# Learning an interface one substitution at a time: an antibody Fv against a Bacillaceae glyoxalase-family domain

The target was a glyoxalase/fosfomycin resistance/dioxygenase domain-containing protein from Bacillaceae.

Target sequence: MRFHHLGLEVFSIDDSLSFYCGYLQFELEQVLLLGGEKIYFLTNGGLRLELVESKEAPNMHICFEVKEFPANLPADKEYHSYENGWESCFFNNGEGQLIELLKRN

Starting antibody, VH and VL: VH: EVQLVESGGGLVQPGGSLRLSCAASGFTVKDYQMNWVRQAPGKGLEWVSYIRSRGGSAYYADSVKGRFTISRDNAKNSLYLQMNSLRAEDTAVYYCARYSSFYDSDQPGVALEYWGQGTLVTVSS VL: DIVMTQSPLSLPVTPGEPASISCRSSQSLLTLVGITYFDWYLQKPGQSPQLLIYLVSKRFSGVPDRFSGSGSGTDFTLKISRVEAEDVGVYYCMQDKSDITFGQGTRLEIK

Predicted starting complex, target first:
């Protein structure tokens, strides 16, 4: 299990791209479509951000890459399968933090 | 193979409520952004609401915010629209539609690929 | 909200003739990543809407090559090189740069 990205919901993709890429020297790594959602991956020095546009109060999540999903995940777990063959599981930890486990392949 | 079938439309008085259903087959509803789009008689298309795949956050057009609630049921593979405090201007055919990803070009594309046949809601005294 | 304005709203066409439909957005649809989320949909009489073109110019699977889309920024065009009877219906433009919005529709009919 290893860190994959910090997920950020943002009000404006263009404003966020201007800030992270123009001001903080992030580079656009990839634009990806997961379940019809537009996903923007930015990188800087091994740090990866995932940007998604949201009209509600912005939320955050931390994503770890796994080879297999562990057993006994919290009851609020929600699994997703994506068109590119990726799978993920979202859940809240015991501290109110949103966690994603990402399985590629 | 992919199909969307709306139901639950009907005649209702102003101030009333209806719940629309959209039964999906050939895909898993929670893995896609799902939408409601409506069309008043003789009028154009108006986006109403969507629910995101990841996290299930819901968004609404200003005209329905506070009155309508979009939801999904993973066990039934279905999308819902709860409509409360209905008004005459809510009279429309309501479509559910799946937002799909297209990877067959150099740029990633999204579009409303699959639409149901619609269900008519009539709000009249 | 981004307002999408179509012209003309009614388009009578003789079969075999070309047709052109314009759509203008109230603000630029260009993104910093160079992707323009702009689609065309057709609603044939008595049917649900169907996707024709996405990403400004990409024809959806099964859409005849007589349909073509073009444009950038705020100005977009759908062209039909030779109108056929089955092309009758209402054409809608749509943007998804910020909150999905549709144009008011262009009714194409055979005269």
């Amino acid at each position: 299990m290893r860190f994959h990205h910090l997920g950020l919901e943002v009000f404006s993709i263009d404003d966020s791209l201007s800030f992270y890429c123009g001001y903080l020297q992030f580079e656009l790594e990839q634009v990806l479509l997961l379940g019809g959602e537009k996903i923007y991956f930015l990188t800087n020095g091994g740090l990866r951000l995932e940007l998604v546009e949201s009209k509600e109060a912005p939320n955050m999540h931390i994503c770890f890459e796994v080879k297999e999903f562990p057993a006994n995940l919290p009851a609020d777990k929600e699994y997703h399968s994506y068109e590119n063959g990726w799978e993920s599981c979202f859940f809240n930890n015991g501290e109110g933090q949103l966690i994603e486990l990402l399985k590629r392949n | 193979e992919v199909q969307l079938v709306e139901s639950g439309g009907g005649l209702v008085q102003p101030g009333g409520s209806l719940r629309l259903s959209c039964a999906a087959s050939g895909f898993t509803v929670k893995d896609y952004q799902m939408n409601w789009v409506r069309q008043a008689p003789g009028k154009g298309l108006e986006w109403v609401s969507y629910i995101r795949s990841r996290g299930g956050s819901a968004y609404y057009a200003d005209s329905v915010k506070g009155r309508f609630t979009i939801s999904r049921d993973n066990a039934k593979n279905s999308l819902y629209l709860q409509m409360n405090s209905l008004r005459a201007e809510d009279t429309a055919v309501y479509y559910c539609a799946r937002y799909s990803s297209f990877y067959d070009s150099d740029q990633p594309g999204v579009a409303l690929e699959y639409w149901g046949q619609g269900t008519l809601v009539t709000v009249s005294s | 909200d981004i307002v999408m304005t179509q012209s003309p709203l009614s388009l009578p066409v003789t079969p075999g003739e070309p047709a052109s439909i314009s759509c203008r957005s109230s603000q630029s649809l260009l993104t910093l990543v160079g992707i323009t989320y702009f689609d065309w949909y057709l609603q044939k009489p008595g049917q649900s809407p169907q996707l024709l073109i996405y990403l400004v110019s990409k024809r959806f699977s099964g859409v005849p090559d007589r349909f073509s889309g073009s444009g950038s920024g705020t100005d977009f065009t759908l062209k039909i090189s030779r109108v056929e009877a089955e092309d009758v219906g209402v054409y809608y433009c749509m943007q998804d740069k910020s909150d999905i919005t549709f144009g008011q529709g262009t009714r194409l009919e055979i005269k």

A structure prediction model produced both the structures and the binding outcomes discussed here; none of them was measured. Residues are numbered sequentially along each chain, and "the parent sequence" always means the best design so far.

## Step 1: VH R54K

We began in CDR-H2. R54 formed salt bridges with the target's E37, E50 and E100, packed against Y82 and F90, and made a backbone hydrogen bond to E37. The substitution kept the positive charge but changed the group carrying it.

Against the parent sequence, R54K likely lost on binding, so R54 stayed. In the model, K54 held its salt bridge with E50 and its packing on Y82 and F90, but the links to E37 and E100 were gone. Lysine's single amine probably served this acidic cluster less well than arginine's larger charged group.

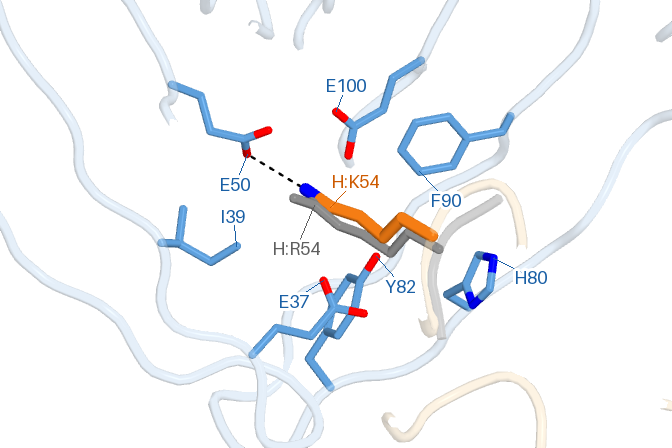
VH R54K near the target's E37, E50, Y82, F90 and E100, with the old side chain in gray, the new one in orange and the target in blue. Throughout, dashed lines are the polar contacts of just the one model drawn; the text goes by what most predictions agree on, which may be fewer bonds.

## Step 2: VH Q33N

Q33, in CDR-H1, met the target through a backbone-to-backbone hydrogen bond with G35. The substitution shortened the side chain and kept its amide.

Against the target, the Q33N form was predicted to perform better than the parent sequence, and N33 was carried forward. The contacts do not explain why. N33 kept the same bond to G35, while neighboring R52, S53 and R54 each lost a contact with E37.

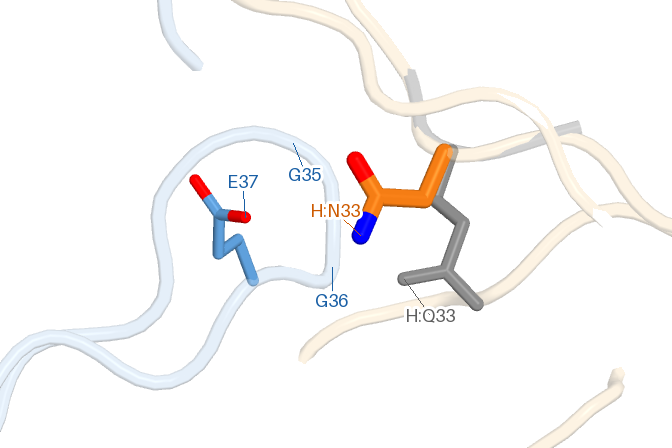
VH Q33N beside the target's G35, G36 and E37.

## Step 3: VH S101D

In CDR-H3, S101 packed on the target's L33 and hydrogen-bonded to E83. The substitution put a negative charge close to that glutamate.

The S101D mutant was expected to bind the target more avidly than the parent sequence, and D101 was kept. Its side chain hydrogen-bonded to the backbone of G35 and G36 and packed on L33 and G35. Those polar contacts may have outweighed the nearby like charge of E83. N33 also gained a hydrogen bond to E37, although R54 lost its salt bridge there.

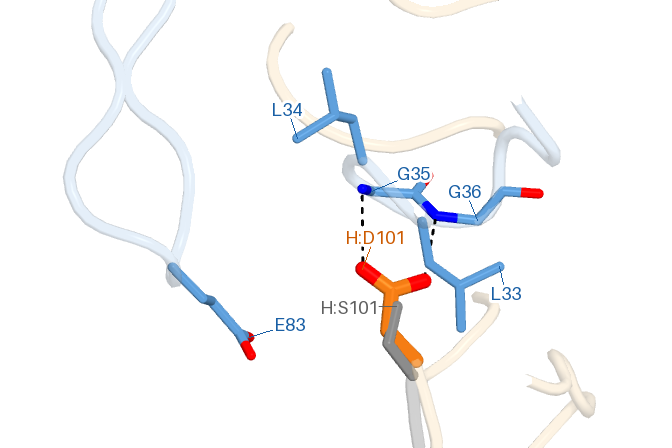
VH S101D by the target's L33, L34, G35, G36 and E83.

## Step 4: VH D31T + VH D101P + VL L32S

This step touched three loops. VH D31 hydrogen-bonded to the target's H80 and packed on H80 and S81. VH D101 had the glycine backbone contacts just described. VL L32 packed on D14 and L17 and made a backbone hydrogen bond to D14.

Against the parent sequence, the triple substitution likely lost on binding, and by a wide margin; none of it was kept. T31 left H80 and S81, P101 packed on L33 and E83 only, and S32 packed on L17 and hydrogen-bonded to S18. Proline's side chain cannot hydrogen-bond, which may have hurt at 101, but the three effects cannot be separated.

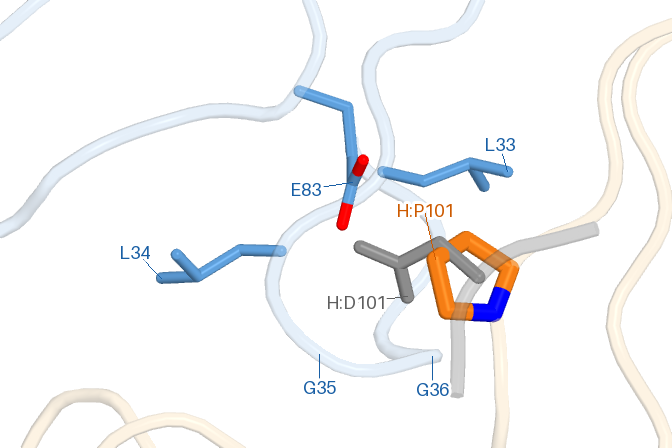
VH D101P, one of the three substitutions, near the target's L33, L34, G35, G36 and E83.

## Step 5: VL S98R

S98 sat in CDR-L3, only grazing the target's E53 and K55. The substitution introduced a long, positively charged side chain.

Against the target, the S98R form was predicted to perform on a par with the parent sequence, so S98 remained. R98 formed a salt bridge with E53, hydrogen-bonded to the backbone of F11, and packed on F11 and K55, with K55's like charge close by. The contacts alone do not say why these additions brought no predicted gain.

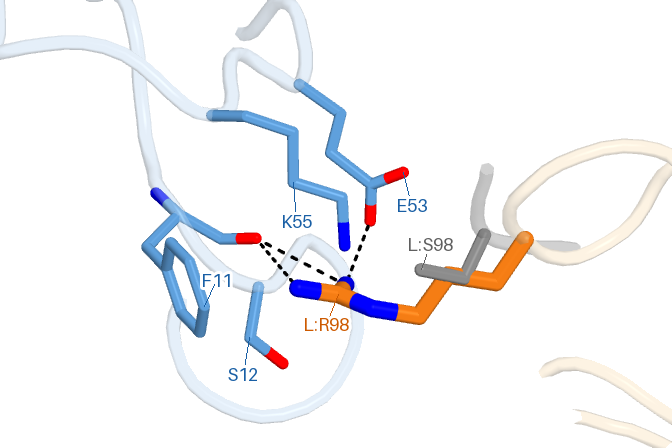
VL S98R near the target's F11, S12, E53 and K55.

## Step 6: VH D31N + VH Y50W + VH S57R

D31 was back in place, bonded to the target's H80 and packed on H80 and S81. In CDR-H2, Y50 and S57 had no steady target contact.

The triple mutant was expected to bind the target more avidly than the parent sequence, and all three substitutions were carried forward. N31 hydrogen-bonded to H80 and S81, W50 came only marginally near E37, and R57 formed a salt bridge with E9 and hydrogen-bonded to the backbone of A57. The new charge pairing with E9 is a plausible contributor, though no variant isolated it.

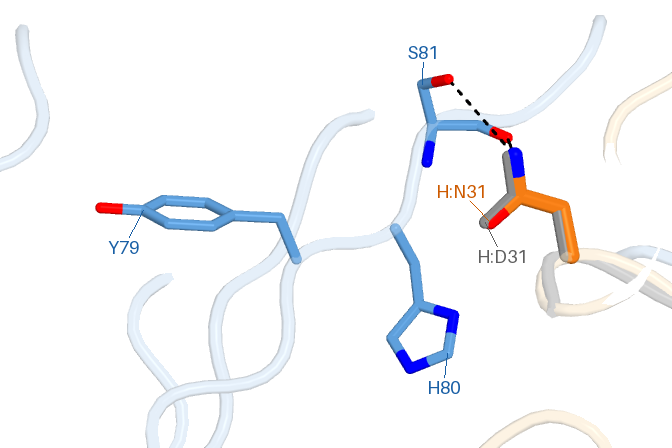
VH D31N, one of the three substitutions, beside the target's Y79, H80 and S81.

## Step 7: VH Y32W + VH G55Q + VH P108V + VL L32Y

VH Y32 packed on the target's G35 and hydrogen-bonded to E83. G55 made a backbone hydrogen bond to E78, and P108 packed on V31 and L33. VL L32 packed on D14 and L17 while its backbone bonded to D14.

Against the parent sequence, the fourfold substitution likely won on binding, and all four changes were kept. W32 packed across G35, G36 and E83 without the old hydrogen bond. Q55 added a side-chain hydrogen bond to E78 and packing on L98. V108 retained P108's contacts, and VL Y32 reached S18 and C21 as well. Broader packing by the aromatic residues may have helped, but credit belongs to the group.

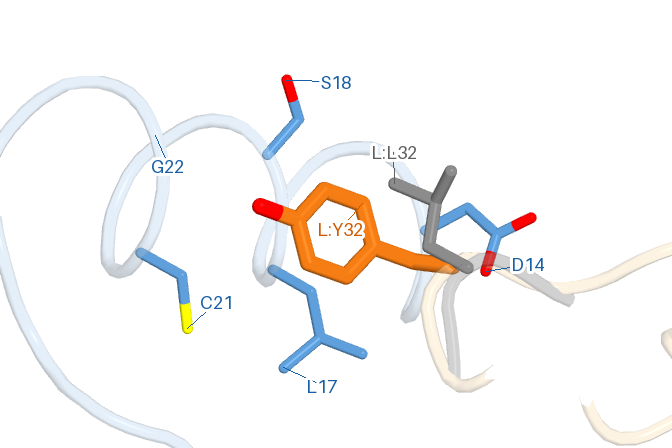
VL L32Y, one of the four substitutions, near the target's D14, L17, S18, C21 and G22.

## Step 8: VH R52N + VH Q55L + VL Y37L + VL K97W

VH R52 formed a salt bridge with the target's E37 and hydrogen-bonded to the backbone of E53. Q55 had its bonds to E78 and its packing on L98. VL Y37 packed on K38 and hydrogen-bonded to Y40, and VL K97 formed a salt bridge with D14.

Against the target, the fourfold form was predicted to perform far worse than the parent sequence, which stood unchanged. N52 hydrogen-bonded to E37, L55 packed on E9 and F90, L37 kept only the packing on K38, and W97 packed on D14. Losing charge and hydrogen-bonding groups beside polar target residues probably mattered, with no single culprit identifiable.

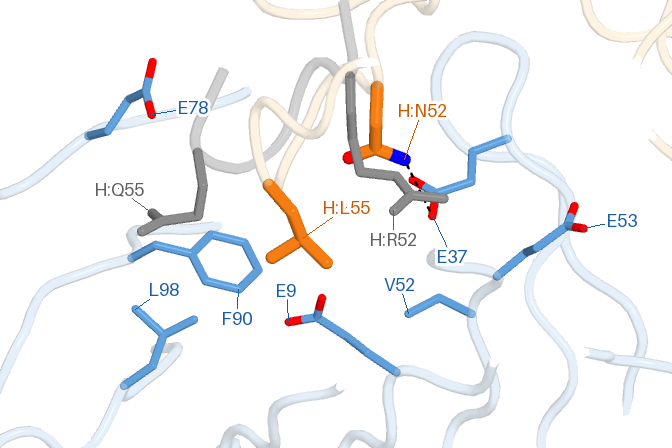
VH R52N and VH Q55L, two of the four substitutions, near the target's E9, E37, E53, E78, F90 and L98.

## Step 9: VH Y59F

Y59, in CDR-H2, hydrogen-bonded to the target's S54 and packed on E56. The substitution removed only the hydroxyl.

The Y59F mutant was expected to bind the target just as the parent sequence did, and Y59 stayed. F59 had little more than a glancing contact with S54. The hydroxyl's contact probably contributed little to predicted binding.

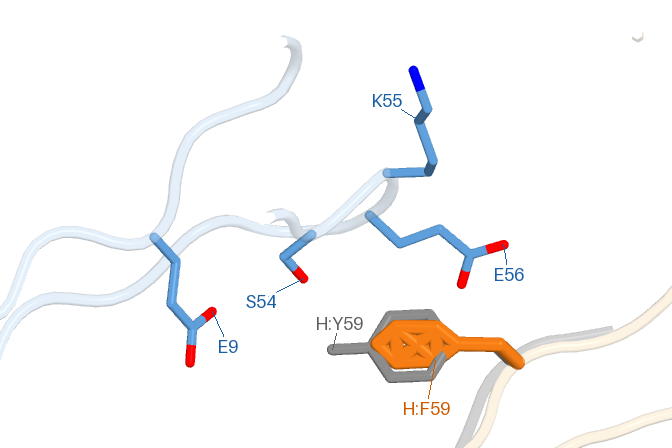
VH Y59F by the target's E9, S54, K55 and E56.

## Step 10: VL D96E

D96, in CDR-L3, paired with the target's K38 through a salt bridge and a backbone hydrogen bond. The substitution lengthened the acid.

Against the parent sequence, D96E likely tied on binding, and D96 was retained. E96 kept the backbone bond but not the salt bridge. Nearby, S98 gained a hydrogen bond to E53, and VH D101 stopped packing on G35. Preserving the negative charge near K38 may have softened the loss.

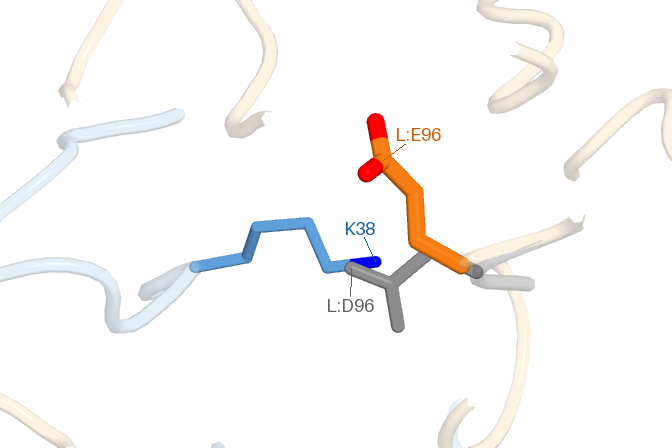
VL D96E beside the target's K38.

## Step 11: VH R57K + VH G109F + VL T31R + VL D96Y

VH R57 held its salt bridge with the target's E9 and its bond to the backbone of A57. G109 lightly brushed L33, VL T31 did the same to D14, and VL D96 was paired with K38.

Against the target, the fourfold form was predicted to perform far worse than the parent sequence, so none of it was adopted. K57 formed salt bridges with E9 and E56, F109 gained no firm contact, R31 formed salt bridges with D14 and E53, and Y96 kept only its backbone bond to K38. The new charge pairs did not rescue the combination; the loss of the acid at 96 is one possible cause among several.

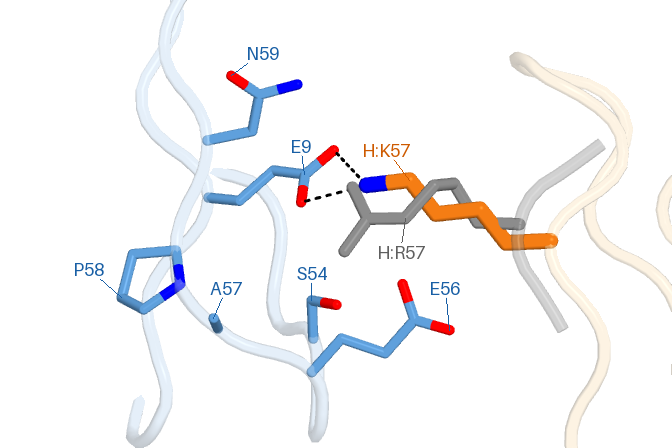
VH R57K, one of the four substitutions, near the target's E9, S54, E56, A57, P58 and N59.

## Step 12: VH R52S

This time R52 changed alone. It formed a salt bridge with the target's E37 and hydrogen-bonded to the backbone of E53.

The R52S mutant was expected to bind the target less avidly than the parent sequence, and R52 was kept. S52 had no steady target contact. R54 regained a salt bridge with E37, yet that apparently did not compensate. Serine is short and uncharged, a likely handicap beside these glutamates.

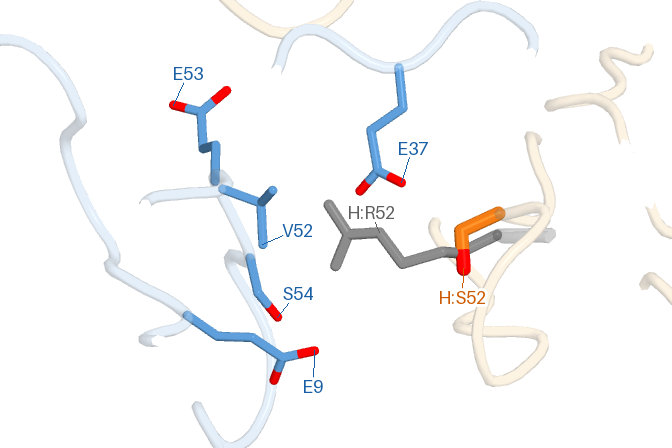
VH R52S near the target's E9, E37, V52, E53 and S54.

## Step 13: VH R52L + VH G56N + VH V108W + VH G109L

R52 had the same polar contacts as before. G56 skimmed the target's E78, V108 packed on V31 and L33, and G109 just met L33.

Against the parent sequence, the fourfold substitution likely lost on binding, again by a wide margin, and was dropped. The model gave no placement reliable enough to read new contacts from. Added bulk at 108 and 109 may have crowded the interface, but the loss of R52's charge came at the same time.

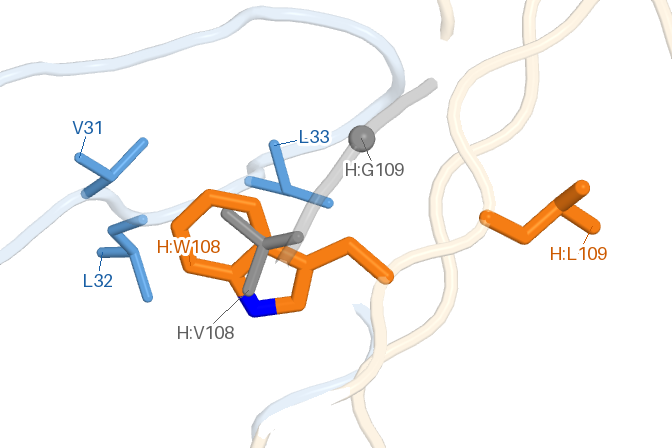
VH V108W and VH G109L, two of the four substitutions, laid onto the earlier design's pose near the target's V31, L32 and L33.

## Step 14: VL Y32I

Y32, in CDR-L1, packed on the target's D14, L17, S18 and C21, with a backbone hydrogen bond to D14.

Against the target, the Y32I form was predicted to perform on a par with the parent sequence, and Y32 stayed. I32 kept the backbone bond and most of the packing, losing C21. Either hydrophobic side chain seemed to suit this patch.

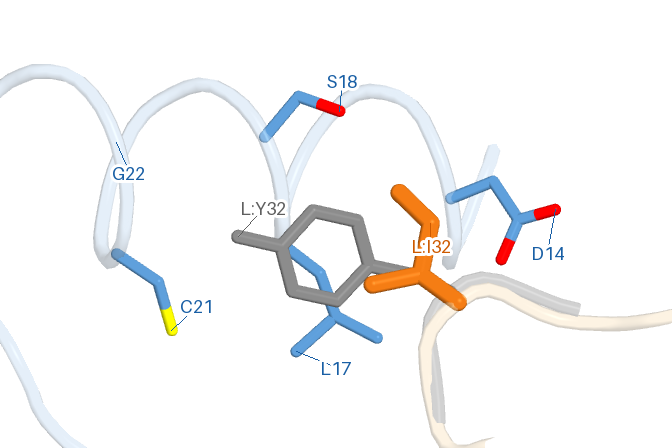
VL Y32I near the target's D14, L17, S18, C21 and G22.

## Step 15: VL S98R

The substitution from step 5 returned in the newer parent sequence. S98 still only skirted the target's E53 and K55.

The S98R mutant was expected to bind the target just as the parent sequence did, so S98 remained. R98 again paired with E53 and reached F11, while VL D99 formed a salt bridge with K55. As before, the contacts do not explain the lack of predicted gain.

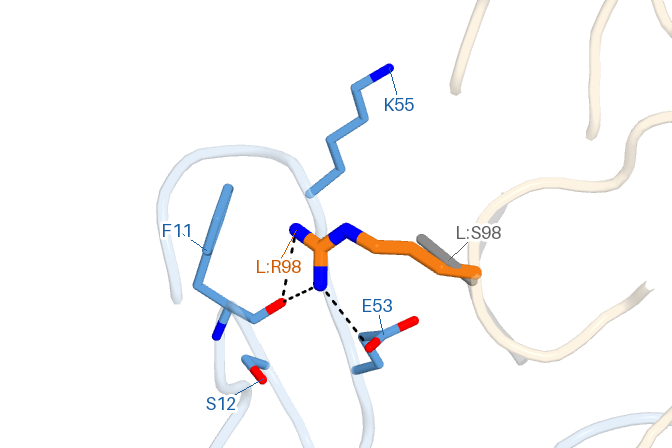
VL S98R in the later design, near the target's F11, S12, E53 and K55.

## The overall best, and what this target wants

The overall best was the design from step 7, predicted to bind far better than the starting antibody.

Final antibody, VH and VL: VH: EVQLVESGGGLVQPGGSLRLSCAASGFTVKNWNMNWVRQAPGKGLEWVSWIRSRQGRAYYADSVKGRFTISRDNAKNSLYLQMNSLRAEDTAVYYCARYSDFYDSDQVGVALEYWGQGTLVTVSS VL: DIVMTQSPLSLPVTPGEPASISCRSSQSLLTYVGITYFDWYLQKPGQSPQLLIYLVSKRFSGVPDRFSGSGSGTDFTLKISRVEAEDVGVYYCMQDKSDITFGQGTRLEIK

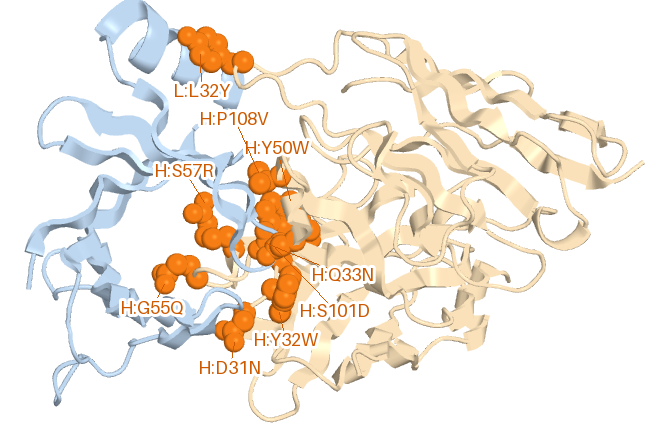
The whole final complex, with the target in pale blue, the binder in pale orange and the side chains that differ from the start as orange spheres.

The predictions favor arginine at VH 52 and 54, facing the target's acidic E37 and E50. Single substitutions to serine at 52 and lysine at 54 were both predicted to weaken binding. They also favor asparagine at VH 33, for reasons the contacts leave open, and aspartate at VH 101, by the backbone of G35 and G36.

Other favored choices arrived in groups, so their individual worth is uncertain: asparagine at VH 31 near H80 and S81, arginine at VH 57 near E9, tryptophan at VH 32 over the glycines, glutamine at VH 55 near E78, and compact valine at VH 108 against V31 and L33.

On VL, position 32 accepted tyrosine or isoleucine over D14 and L17, and position 96 accepted aspartate or glutamate near K38. VH Y59F and VL S98R changed little.

The predictions advise against giving up the positive charge at VH 52. More tentatively, they caution against proline at VH 101, bulk at VH 108 and 109, and loss of the acid at VL 96, since those were tested only in combinations that fared badly.